The target is a polyhydroxyalkanoic acid system protein from Pontibacter, possibly a single domain of it: MSKRALYTGVTPEAYNELKSKLQTYGMNLQGNSGRINEKGVNASFNYNPEAKSLEISDLSVGFPASMMISAESLMQRMSEMITKYGGRAEG

The starting binder is an antibody Fv: VH: QVQLQQPGAELVKPGASVKLSCKASGYFNTEYPANWVKQRPGQGLEWIGNVYGDGTYTNYNEKFKNKATLTVDTSSSTAYMQLSSLTSDDSAFYYCVRFFSPDQAYWGQGTLVTVSA VL: EIVMTQAAPSVPVTPGESVSISCRSSKSLYLAPLVSLLNWFLQRPGQSPQLLIYRASDRASGVPDRFSGSGSETAFTLRTSRVEAEDVGVYYCMQGVDAPPTFGSGTKLELK

Folding the sequences together gives this model.
């Protein structure tokens, strides 16, 4: 089951901090858009610095991680982190 | 409400095969696999493998790849594990485990397999 | 394959005490910065294992709030406060980051 979320209020400074934090744990977000395929997690991301928006789409979680976390739960945890850096989740 | 039914015991001879069953009752989400775990009496736990949905996707611990074969009969909501070429090292409890969601794990009561001449 | 180490094979406790059980992994269990894929199970005598804690710190359905989990990355602790007789058994940690999922060797909680 793929999941999608949109966050607003993500300043370029906050986005750079998010990228740095994720890189220390092996999640490489290069540039403003692309795809993650790490540790069974697959997702697309698109950051628009003018709109200060970050979209995460097509999130899925594969084996073995799927035994312990759903894509929905992982998205919720990502929302908590992004909100800590000033983002606001949009429905 | 969800229960996994396993036979209590199987007595088998060395060199034979045995097919262990795990029948689910209640509601199951087929997105979550049936897992199998080995435990020798008084010992720790080893993950053997799992099988998804109608049996078309399986994952095996390399240690058990040539010992265990995992299948599913969707019409009876029953997962199976066949153990082949049994030796005394295969004498153990074998649990089936299904995760209905990350916060809920359902374990069968386990089948004690005894390999004895 | 990730090695899960539970250094204490047993911990004797007096009823009513708080106790901590440790688990270490040979590799990071982070899936993401705030997500550690480590579960704790309790196997009571003669029973199958029961999930207590998932994702290092989240209590499973129906588990009393005296059980808690903490830790991150490679070092994890299960704590139970006000130990009761029903808490006797073997506690196992399990990782879900790399296949195959692997368990610690277990820590037996014994009442004195």
């Amino acid at each position: 089951m793929s999941k999608r979320a949109l966050y607003t209020g993500v300043t370029p400074e906050a986005y750079n901090e998010l990228k740095s934090k994720l890189q220390t744990y092996g999640m490489n977000l290069q540039g403003n858009s692309g795809r993650i395929n790490e540790k069974g997690v697959n997702a697309s991301f698109n950051y628009n610095p003018e709109a200060k928006s970050l979209e995460i789409s097509d999130l899925s979680v594969g084996f073995p991680a799927s035994m312990m976390i759903s894509a929905e739960s992982l998205m919720q945890r990502m929302s908590e982190m992004i909100t800590k850096y000033g983002g606001r989740a949009e429905g | 409400q969800v229960q996994l039914q396993q036979p209590g015991a199987e007595l088998v001879k060395p060199g034979a095969s045995v097919k262990l069953s795990c029948k689910a009752s209640g509601y199951f989400n087929t997105e979550y696999p049936a897992n199998w775990v080995k435990q020798r009496p008084g010992q720790g736990l080893e993950w053997i493998g799992n099988v998804y949905g109608d049996g078309t996707y399986t994952n095996y611990n390399e240690k058990f790849k040539n010992k265990a074969t995992l299948t599913v009969d969707t019409s009876s909501s029953t997962a199976y594990m066949q153990l082949s070429s049994l030796t005394s090292d295969d004498s153990a409890f074998y649990y089936c485990v299904r995760f209905f969601s990350p916060d809920q794990a359902y374990w069968g009561q386990g089948t004690l397999v005894t390999v004895s001449a | 394959e990730i090695v899960m180490t539970q250094a204490a094979p047993s911990v004797p406790v007096t009823p009513g005490e708080s106790v901590s059980i440790s688990c270490r992994s040979s590799k990071s269990l982070y899936l993401a910065p705030l997500v550690s894929l480590l579960n704790w199970f309790l196997q009571r005598p003669g029973q199958s294992p029961q999930l207590l804690i998932y994702r290092a710190s989240d209590r499973a359905s129906g588990v009393p709030d005296r059980f808690s989990g903490s830790g991150s990355e490679t070092a994890f602790t299960l704590r139970t406060s006000r130990v009761e007789a029903e808490d006797v058994g073997v506690y196992y940690c399990m990782q879900g980051v790399d296949a195959p999922p692997t368990f610690g060797s277990g820590t037996k909680l014994e009442l004195k």

The site is mostly helical. It includes a hydrophobic stretch from Phe63 to Ile69, helix residues such as Tyr25, Leu74, Arg77, Met78 and Met81, and nearby Lys39 and Val41.

Target residues carry no prefix, while H: and L: mark the antibody's heavy and light chains, each numbered sequentially. Every structure and outcome here is a computational prediction, with nothing measured. Each step tests a swap against the reference, the best design so far.

## Step 1: H:Ser101

The swap is H:serine 101 to tyrosine, in CDR-H3, where serine has no steady target contact. The variant ties with the reference in silico. Tyrosine finds no partner either, so the extra bulk seems to go unused.

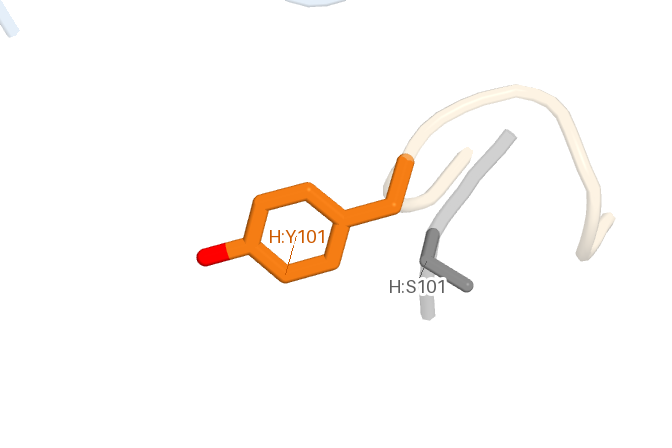
H:serine 101 to tyrosine, with no target residue near enough to draw; close-ups show old side chains gray, new ones orange and target residues blue. These views use one predicted model apiece and draw its polar contacts as dashes; only those that persist from model to model count as bonds in the text.

## Step 2: L:Arg55

In CDR-L2, L:arginine 55 goes to tyrosine. Arginine hydrogen-bonds to the Met68 backbone and packs against Met68 and Ile69, close to the like-charged Arg77. This underperforms in silico. Tyrosine keeps only Ile69, suggesting that holding Met68 matters more than relieving charge repulsion.

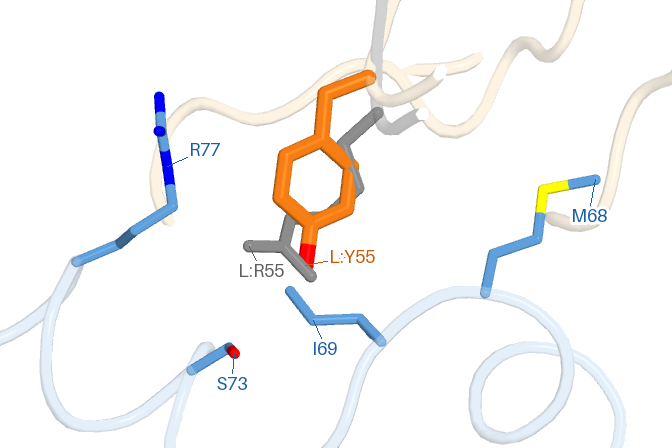
L:arginine 55 to tyrosine, with Met68, Ile69, Ser73 and Arg77.

## Step 3: L:Leu37

L:leucine 37 to phenylalanine changes a CDR-L1 residue nestled against Ala65, Met68 and Ile69. In silico, it underperforms badly. No reliable binding pose emerges; the ring may be too large for the space.

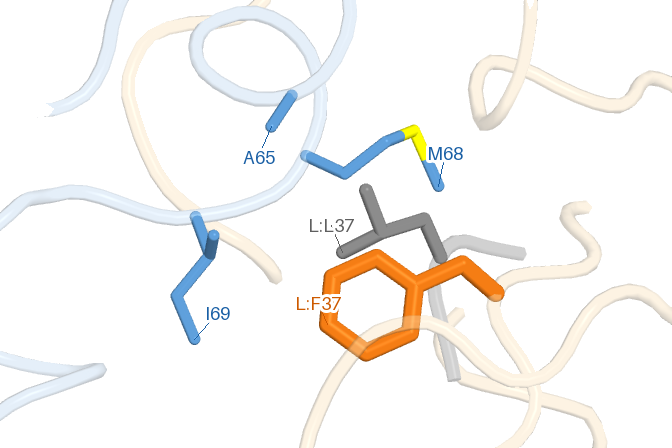
L:leucine 37 to phenylalanine, with Ala65, Met68 and Ile69.

## Step 4: L:Tyr30

L:tyrosine 30 goes to tryptophan in CDR-L1. The tyrosine rests on Tyr25, and its backbone hydrogen-bonds to Lys39. The predicted result is a draw. Tryptophan preserves both interactions, so either aromatic appears to serve.

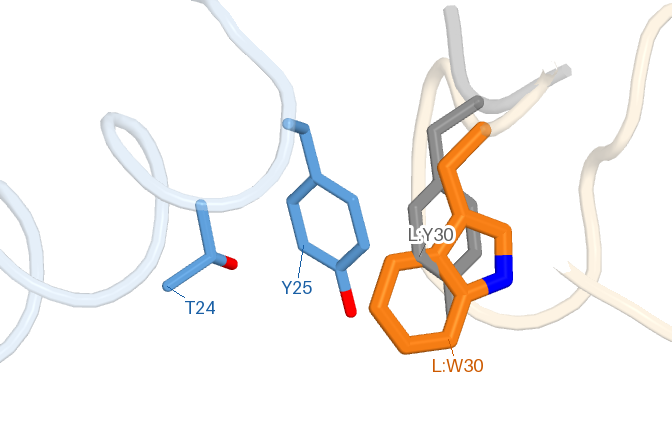
L:tyrosine 30 to tryptophan, with Thr24 and Tyr25.

## Step 5: H:Tyr52

In CDR-H2, H:tyrosine 52 to tryptophan replaces a ring that only grazes Phe63 and Ser66. Performance in silico holds level. Tryptophan makes no steady contact, and the salt bridge from L:Asp58 to Arg77 disappears without evident cost.

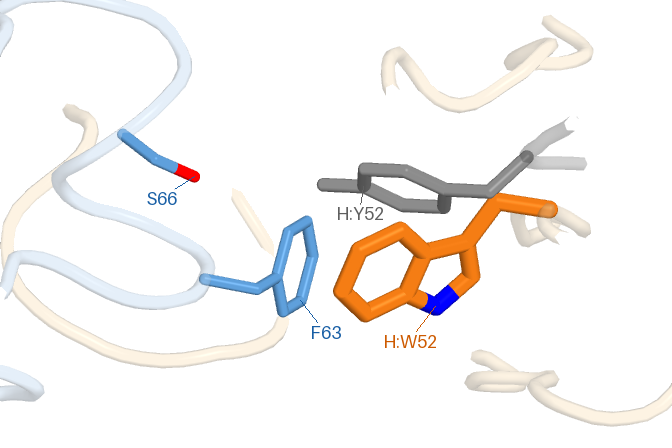
H:tyrosine 52 to tryptophan, with Phe63 and Ser66.

## Step 6: L:Pro101

L:proline 101 to aspartate alters a CDR-L3 residue lying against Phe63 and Met67. The variant underperforms by a wide margin in silico. The model cannot place the complex confidently, plausibly because burying a charge against these greasy side chains is costly, or because the loop needs proline's rigidity.

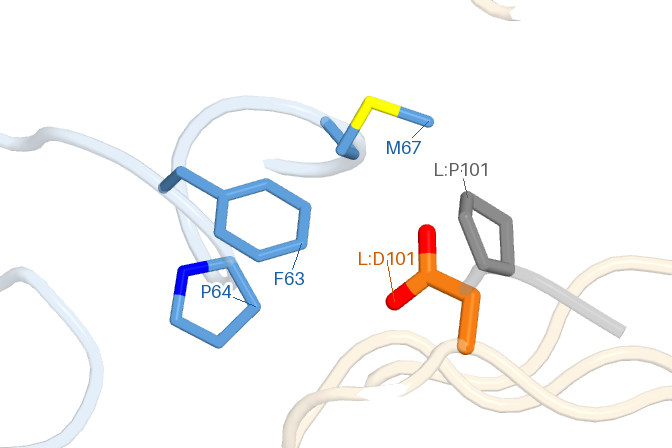
L:proline 101 to aspartate, with Phe63, Pro64 and Met67.

## Step 7: H:Pro102

H:proline 102 goes to glycine in CDR-H3, where proline presses on Met68 and Ile69. This outperforms the reference in silico and is carried forward. Glycine only skims Ser66 through Ser70, while L:Leu31 gains Met27 and loses Ala65. The contacts offer no clear explanation, though a smaller, more flexible residue may let the target settle better.

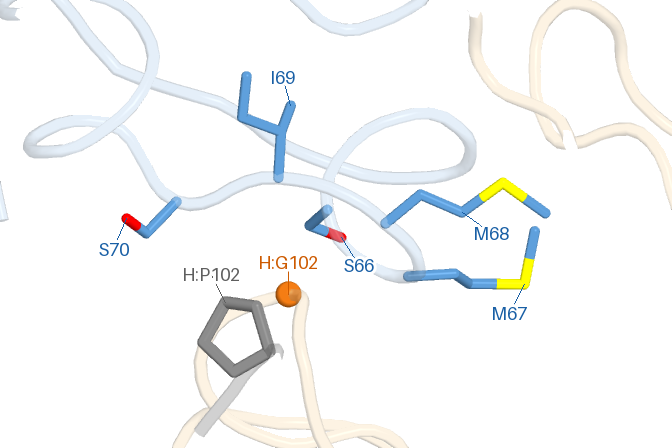
H:proline 102 to glycine, with Ser66 through Ser70.

## Step 8: L:Ala32

In CDR-L1, L:alanine 32 to leucine enlarges a side chain that scarcely reaches Tyr25, Leu74 and Met78. In silico the variant outperforms the reference, and so replaces it. Leucine packs against Leu74, Arg77, Met78 and Met81, probably filling a hydrophobic hollow that alanine leaves open. L:Asp98 also gains a salt bridge to Lys39, although backbone hydrogen bonds from L:Tyr30 to Lys39 and L:Gly96 to Ala65 are lost.

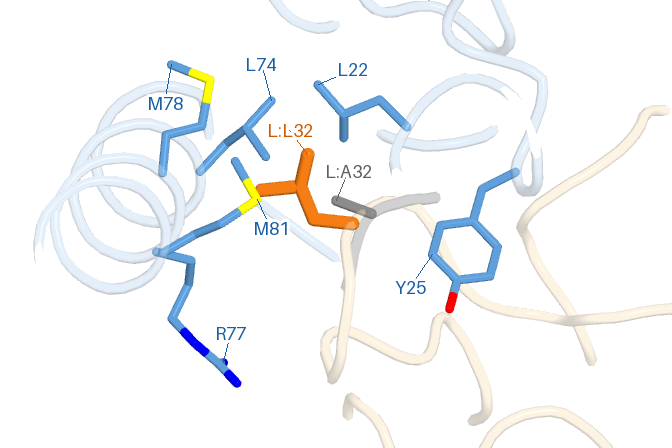
L:alanine 32 to leucine, with Tyr25, Leu74, Arg77, Met78 and Met81.

## Step 9: L:Leu37

L:leucine 37 goes to serine, at the position touching Ala65, Met68 and Ile69. It underperforms heavily in silico. Serine retains only Met68, and L:Met94 loses its contact with that residue. Taken with phenylalanine, this suggests a snug space suited to a medium aliphatic side chain.

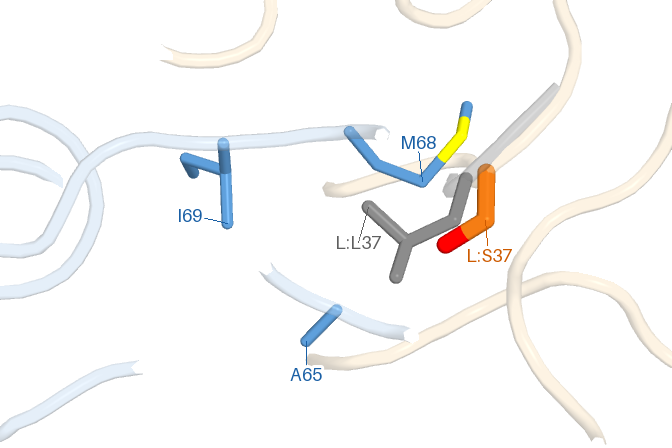
L:leucine 37 to serine, with Ala65, Met68 and Ile69.

## Step 10: L:Leu34

L:leucine 34 to phenylalanine changes a CDR-L1 residue whose backbone hydrogen-bonds to Arg77. The two designs come out even in silico. The bond persists, as suits a main-chain interaction, and the ring adds no packing.

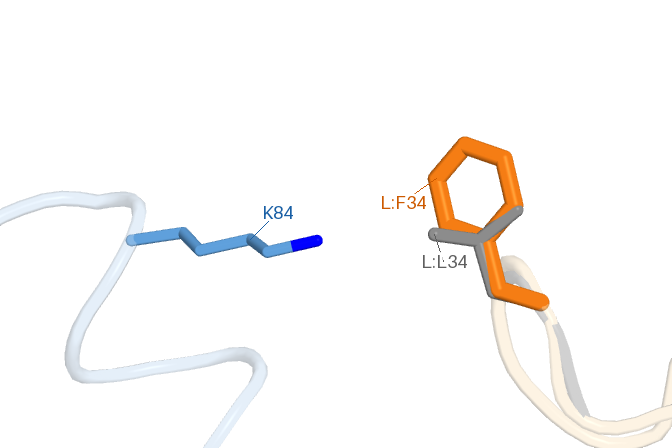
L:leucine 34 to phenylalanine, with Lys84.

## Step 11: H:Phe99

In CDR-H3, H:phenylalanine 99 goes to serine, removing a ring that leans on Met67. The variant underperforms sharply in silico. Serine hardly reaches Met67, and L:Met94 loses it too. H:Trp47 and H:Phe100 pick up contact with this methionine but apparently cannot replace the original ring.

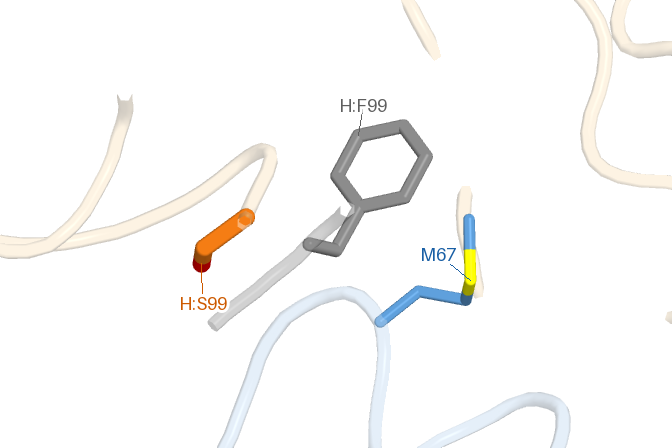
H:phenylalanine 99 to serine, with Met67.

## Step 12: L:Arg55

L:arginine 55 to glycine removes the side chain that holds Met68 and Ile69. In silico, it underperforms by a long way. Glycine merely brushes Met68, and the L:Asp98 salt bridge is lost. Giving up both packing and the hydrogen bond is the likely cause.

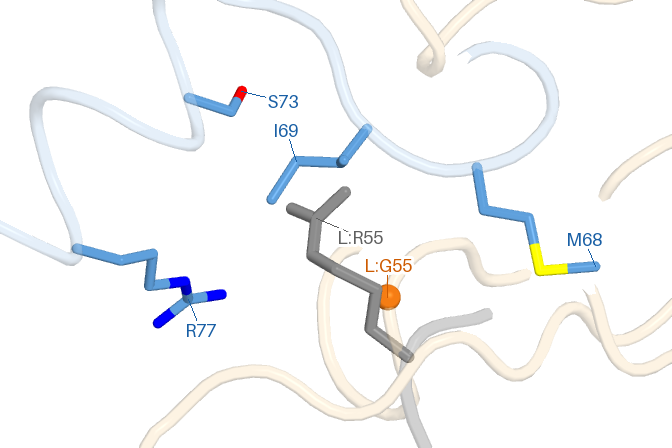
L:arginine 55 to glycine, with Met68, Ile69, Ser73 and Arg77.

## Step 13: L:Arg55

L:arginine 55 to lysine keeps the charge on the residue that bonds to the Met68 backbone. The swap underperforms in silico. Lysine touches Ile69 and hydrogen-bonds to Ser73, but lets go of Met68 while staying near Arg77. Arginine's reach and guanidinium group seem to supply something that charge alone cannot.

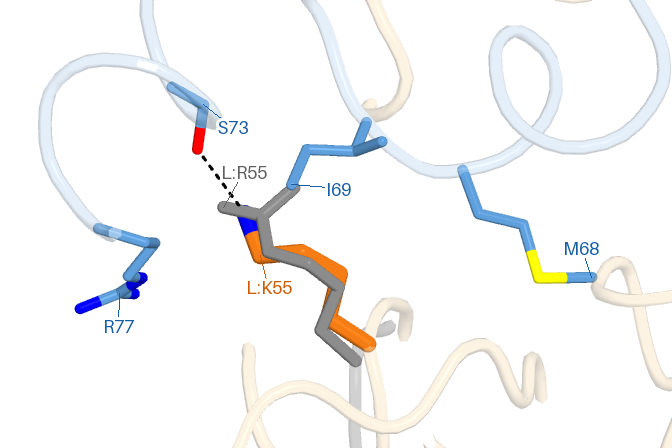
L:arginine 55 to lysine, with Met68, Ile69, Ser73 and Arg77.

## Step 14: H:Tyr52

H:tyrosine 52 goes to leucine; in the current reference, this tyrosine hydrogen-bonds to the Phe63 backbone. The variant matches the reference in silico. Leucine has no steady contact, so that bond appears dispensable.

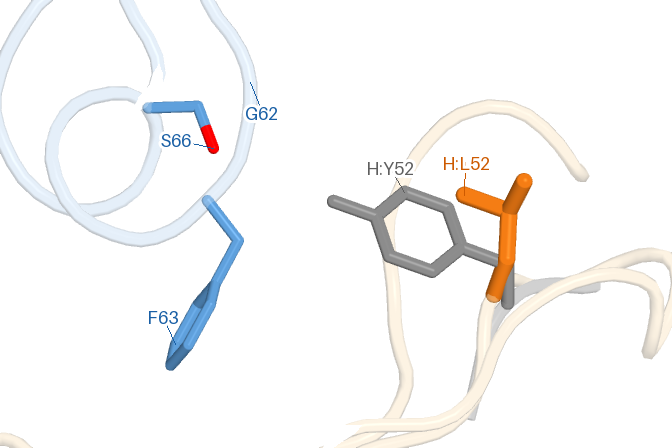
H:tyrosine 52 to leucine, with Gly62, Phe63 and Ser66.

## Step 15: L:Arg55

L:arginine 55 to tyrosine returns, now alongside H:Gly102 and L:Leu32, with arginine still engaging Met68 and Ile69. Here it underperforms severely in silico. Tyrosine packs against Ile69 and Arg77 and bonds to Ser73, while L:Asp58 forms a salt bridge with Arg77. These gains apparently cannot offset losing Met68, whose backbone bond every replacement forfeits.

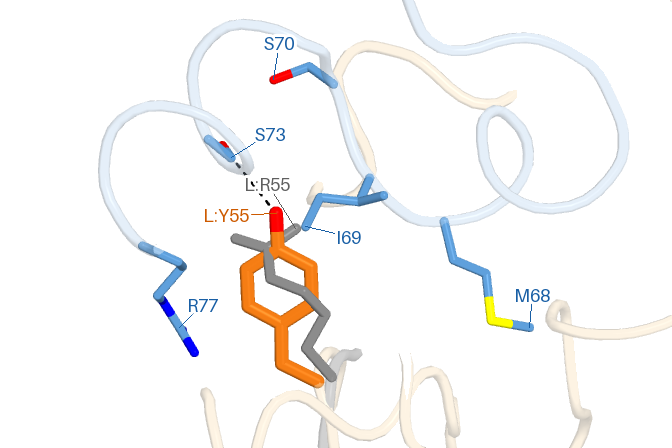
L:arginine 55 to tyrosine, with Met68, Ile69, Ser70, Ser73 and Arg77.

## Step 16: L:Leu32

L:leucine 32 to valine shortens the side chain lodged among Leu74, Arg77, Met78 and Met81. In silico there is little to choose between them, and leucine stays. Valine keeps Leu74 and Met78 and adds Leu22, so either branched residue seems to fill the hollow adequately.

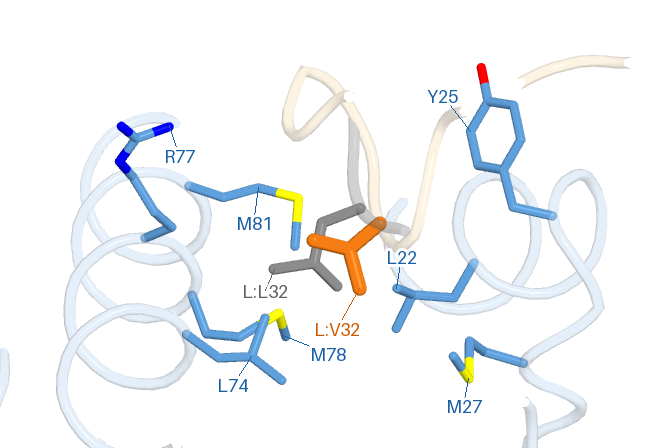
L:leucine 32 to valine, with Leu22, Leu74, Arg77, Met78 and Met81.

## Step 17: L:Leu31

In CDR-L1, L:leucine 31 to alanine trims a residue surrounded by Met27, Lys39, Val41, Ala65 and Leu74. The result underperforms in silico. Alanine only brushes Tyr25, Met27 and Lys39, probably leaving a cavity, and the L:Asp98 salt bridge goes as well.

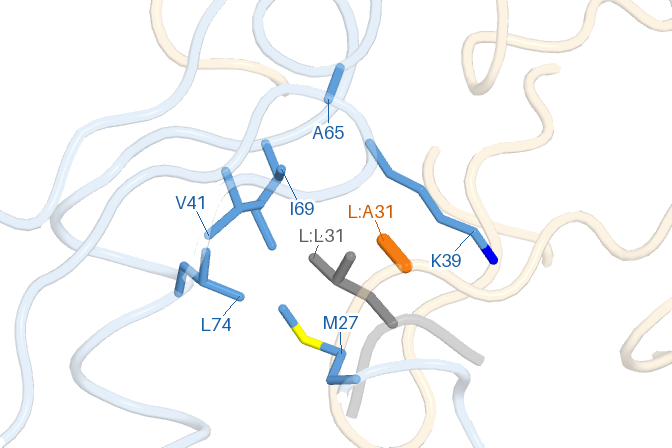
L:leucine 31 to alanine, with Met27, Lys39, Val41, Ala65 and Leu74.

## Step 18: L:Leu34

L:leucine 34 goes to tyrosine, at the position whose backbone bonds to Arg77. The prediction is essentially unchanged. Tyrosine has only glancing contact with Arg77, suggesting that neither the bond nor this side chain contributes much.

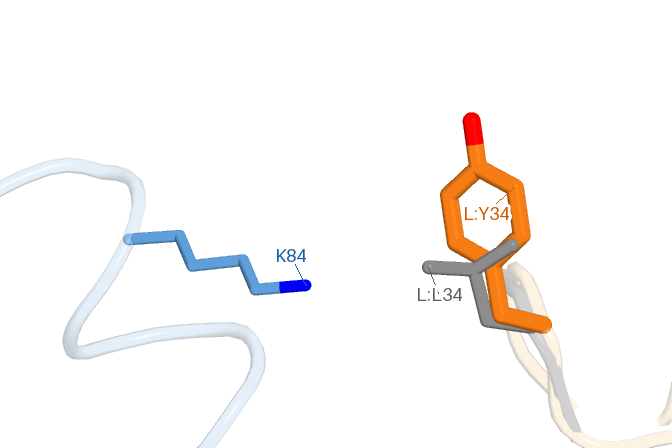
L:leucine 34 to tyrosine, with Lys84.

## The resulting design

The best design carries H:proline 102 to glycine and L:alanine 32 to leucine. It far outperforms the start in silico, with a confidently predicted interface.

Its sequence is: VH: QVQLQQPGAELVKPGASVKLSCKASGYFNTEYPANWVKQRPGQGLEWIGNVYGDGTYTNYNEKFKNKATLTVDTSSSTAYMQLSSLTSDDSAFYYCVRFFSGDQAYWGQGTLVTVSA VL: EIVMTQAAPSVPVTPGESVSISCRSSKSLYLLPLVSLLNWFLQRPGQSPQLLIYRASDRASGVPDRFSGSGSETAFTLRTSRVEAEDVGVYYCMQGVDAPPTFGSGTKLELK

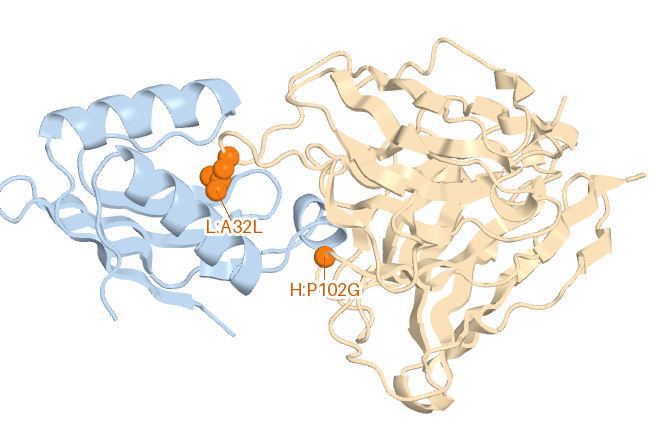
The final complex, with the target pale blue, the binder pale orange and side chains that differ from the start as orange spheres.

## What this target wants

The predictions favor close hydrophobic packing along Phe63 to Ile69: an aromatic H:Phe99 on Met67, L:Pro101 against Phe63 and Met67, and a leucine-sized L:37 against Ala65, Met68 and Ile69. They prefer arginine at L:55, bonded to the Met68 backbone despite nearby Arg77, and glycine over proline at H:102.

In CDR-L1, they favor L:Leu31 reaching Val41 and Leu74, and leucine or valine at L:32 against Leu74 and Met78. Positions H:52, H:101, L:30 and L:34 tolerate the swaps tried, without predicted gain.

The models argue against shrinking L:Leu31 or H:Phe99, putting a ring or a small polar residue at L:37, introducing aspartate at L:101, and trading L:Arg55 away, even for lysine.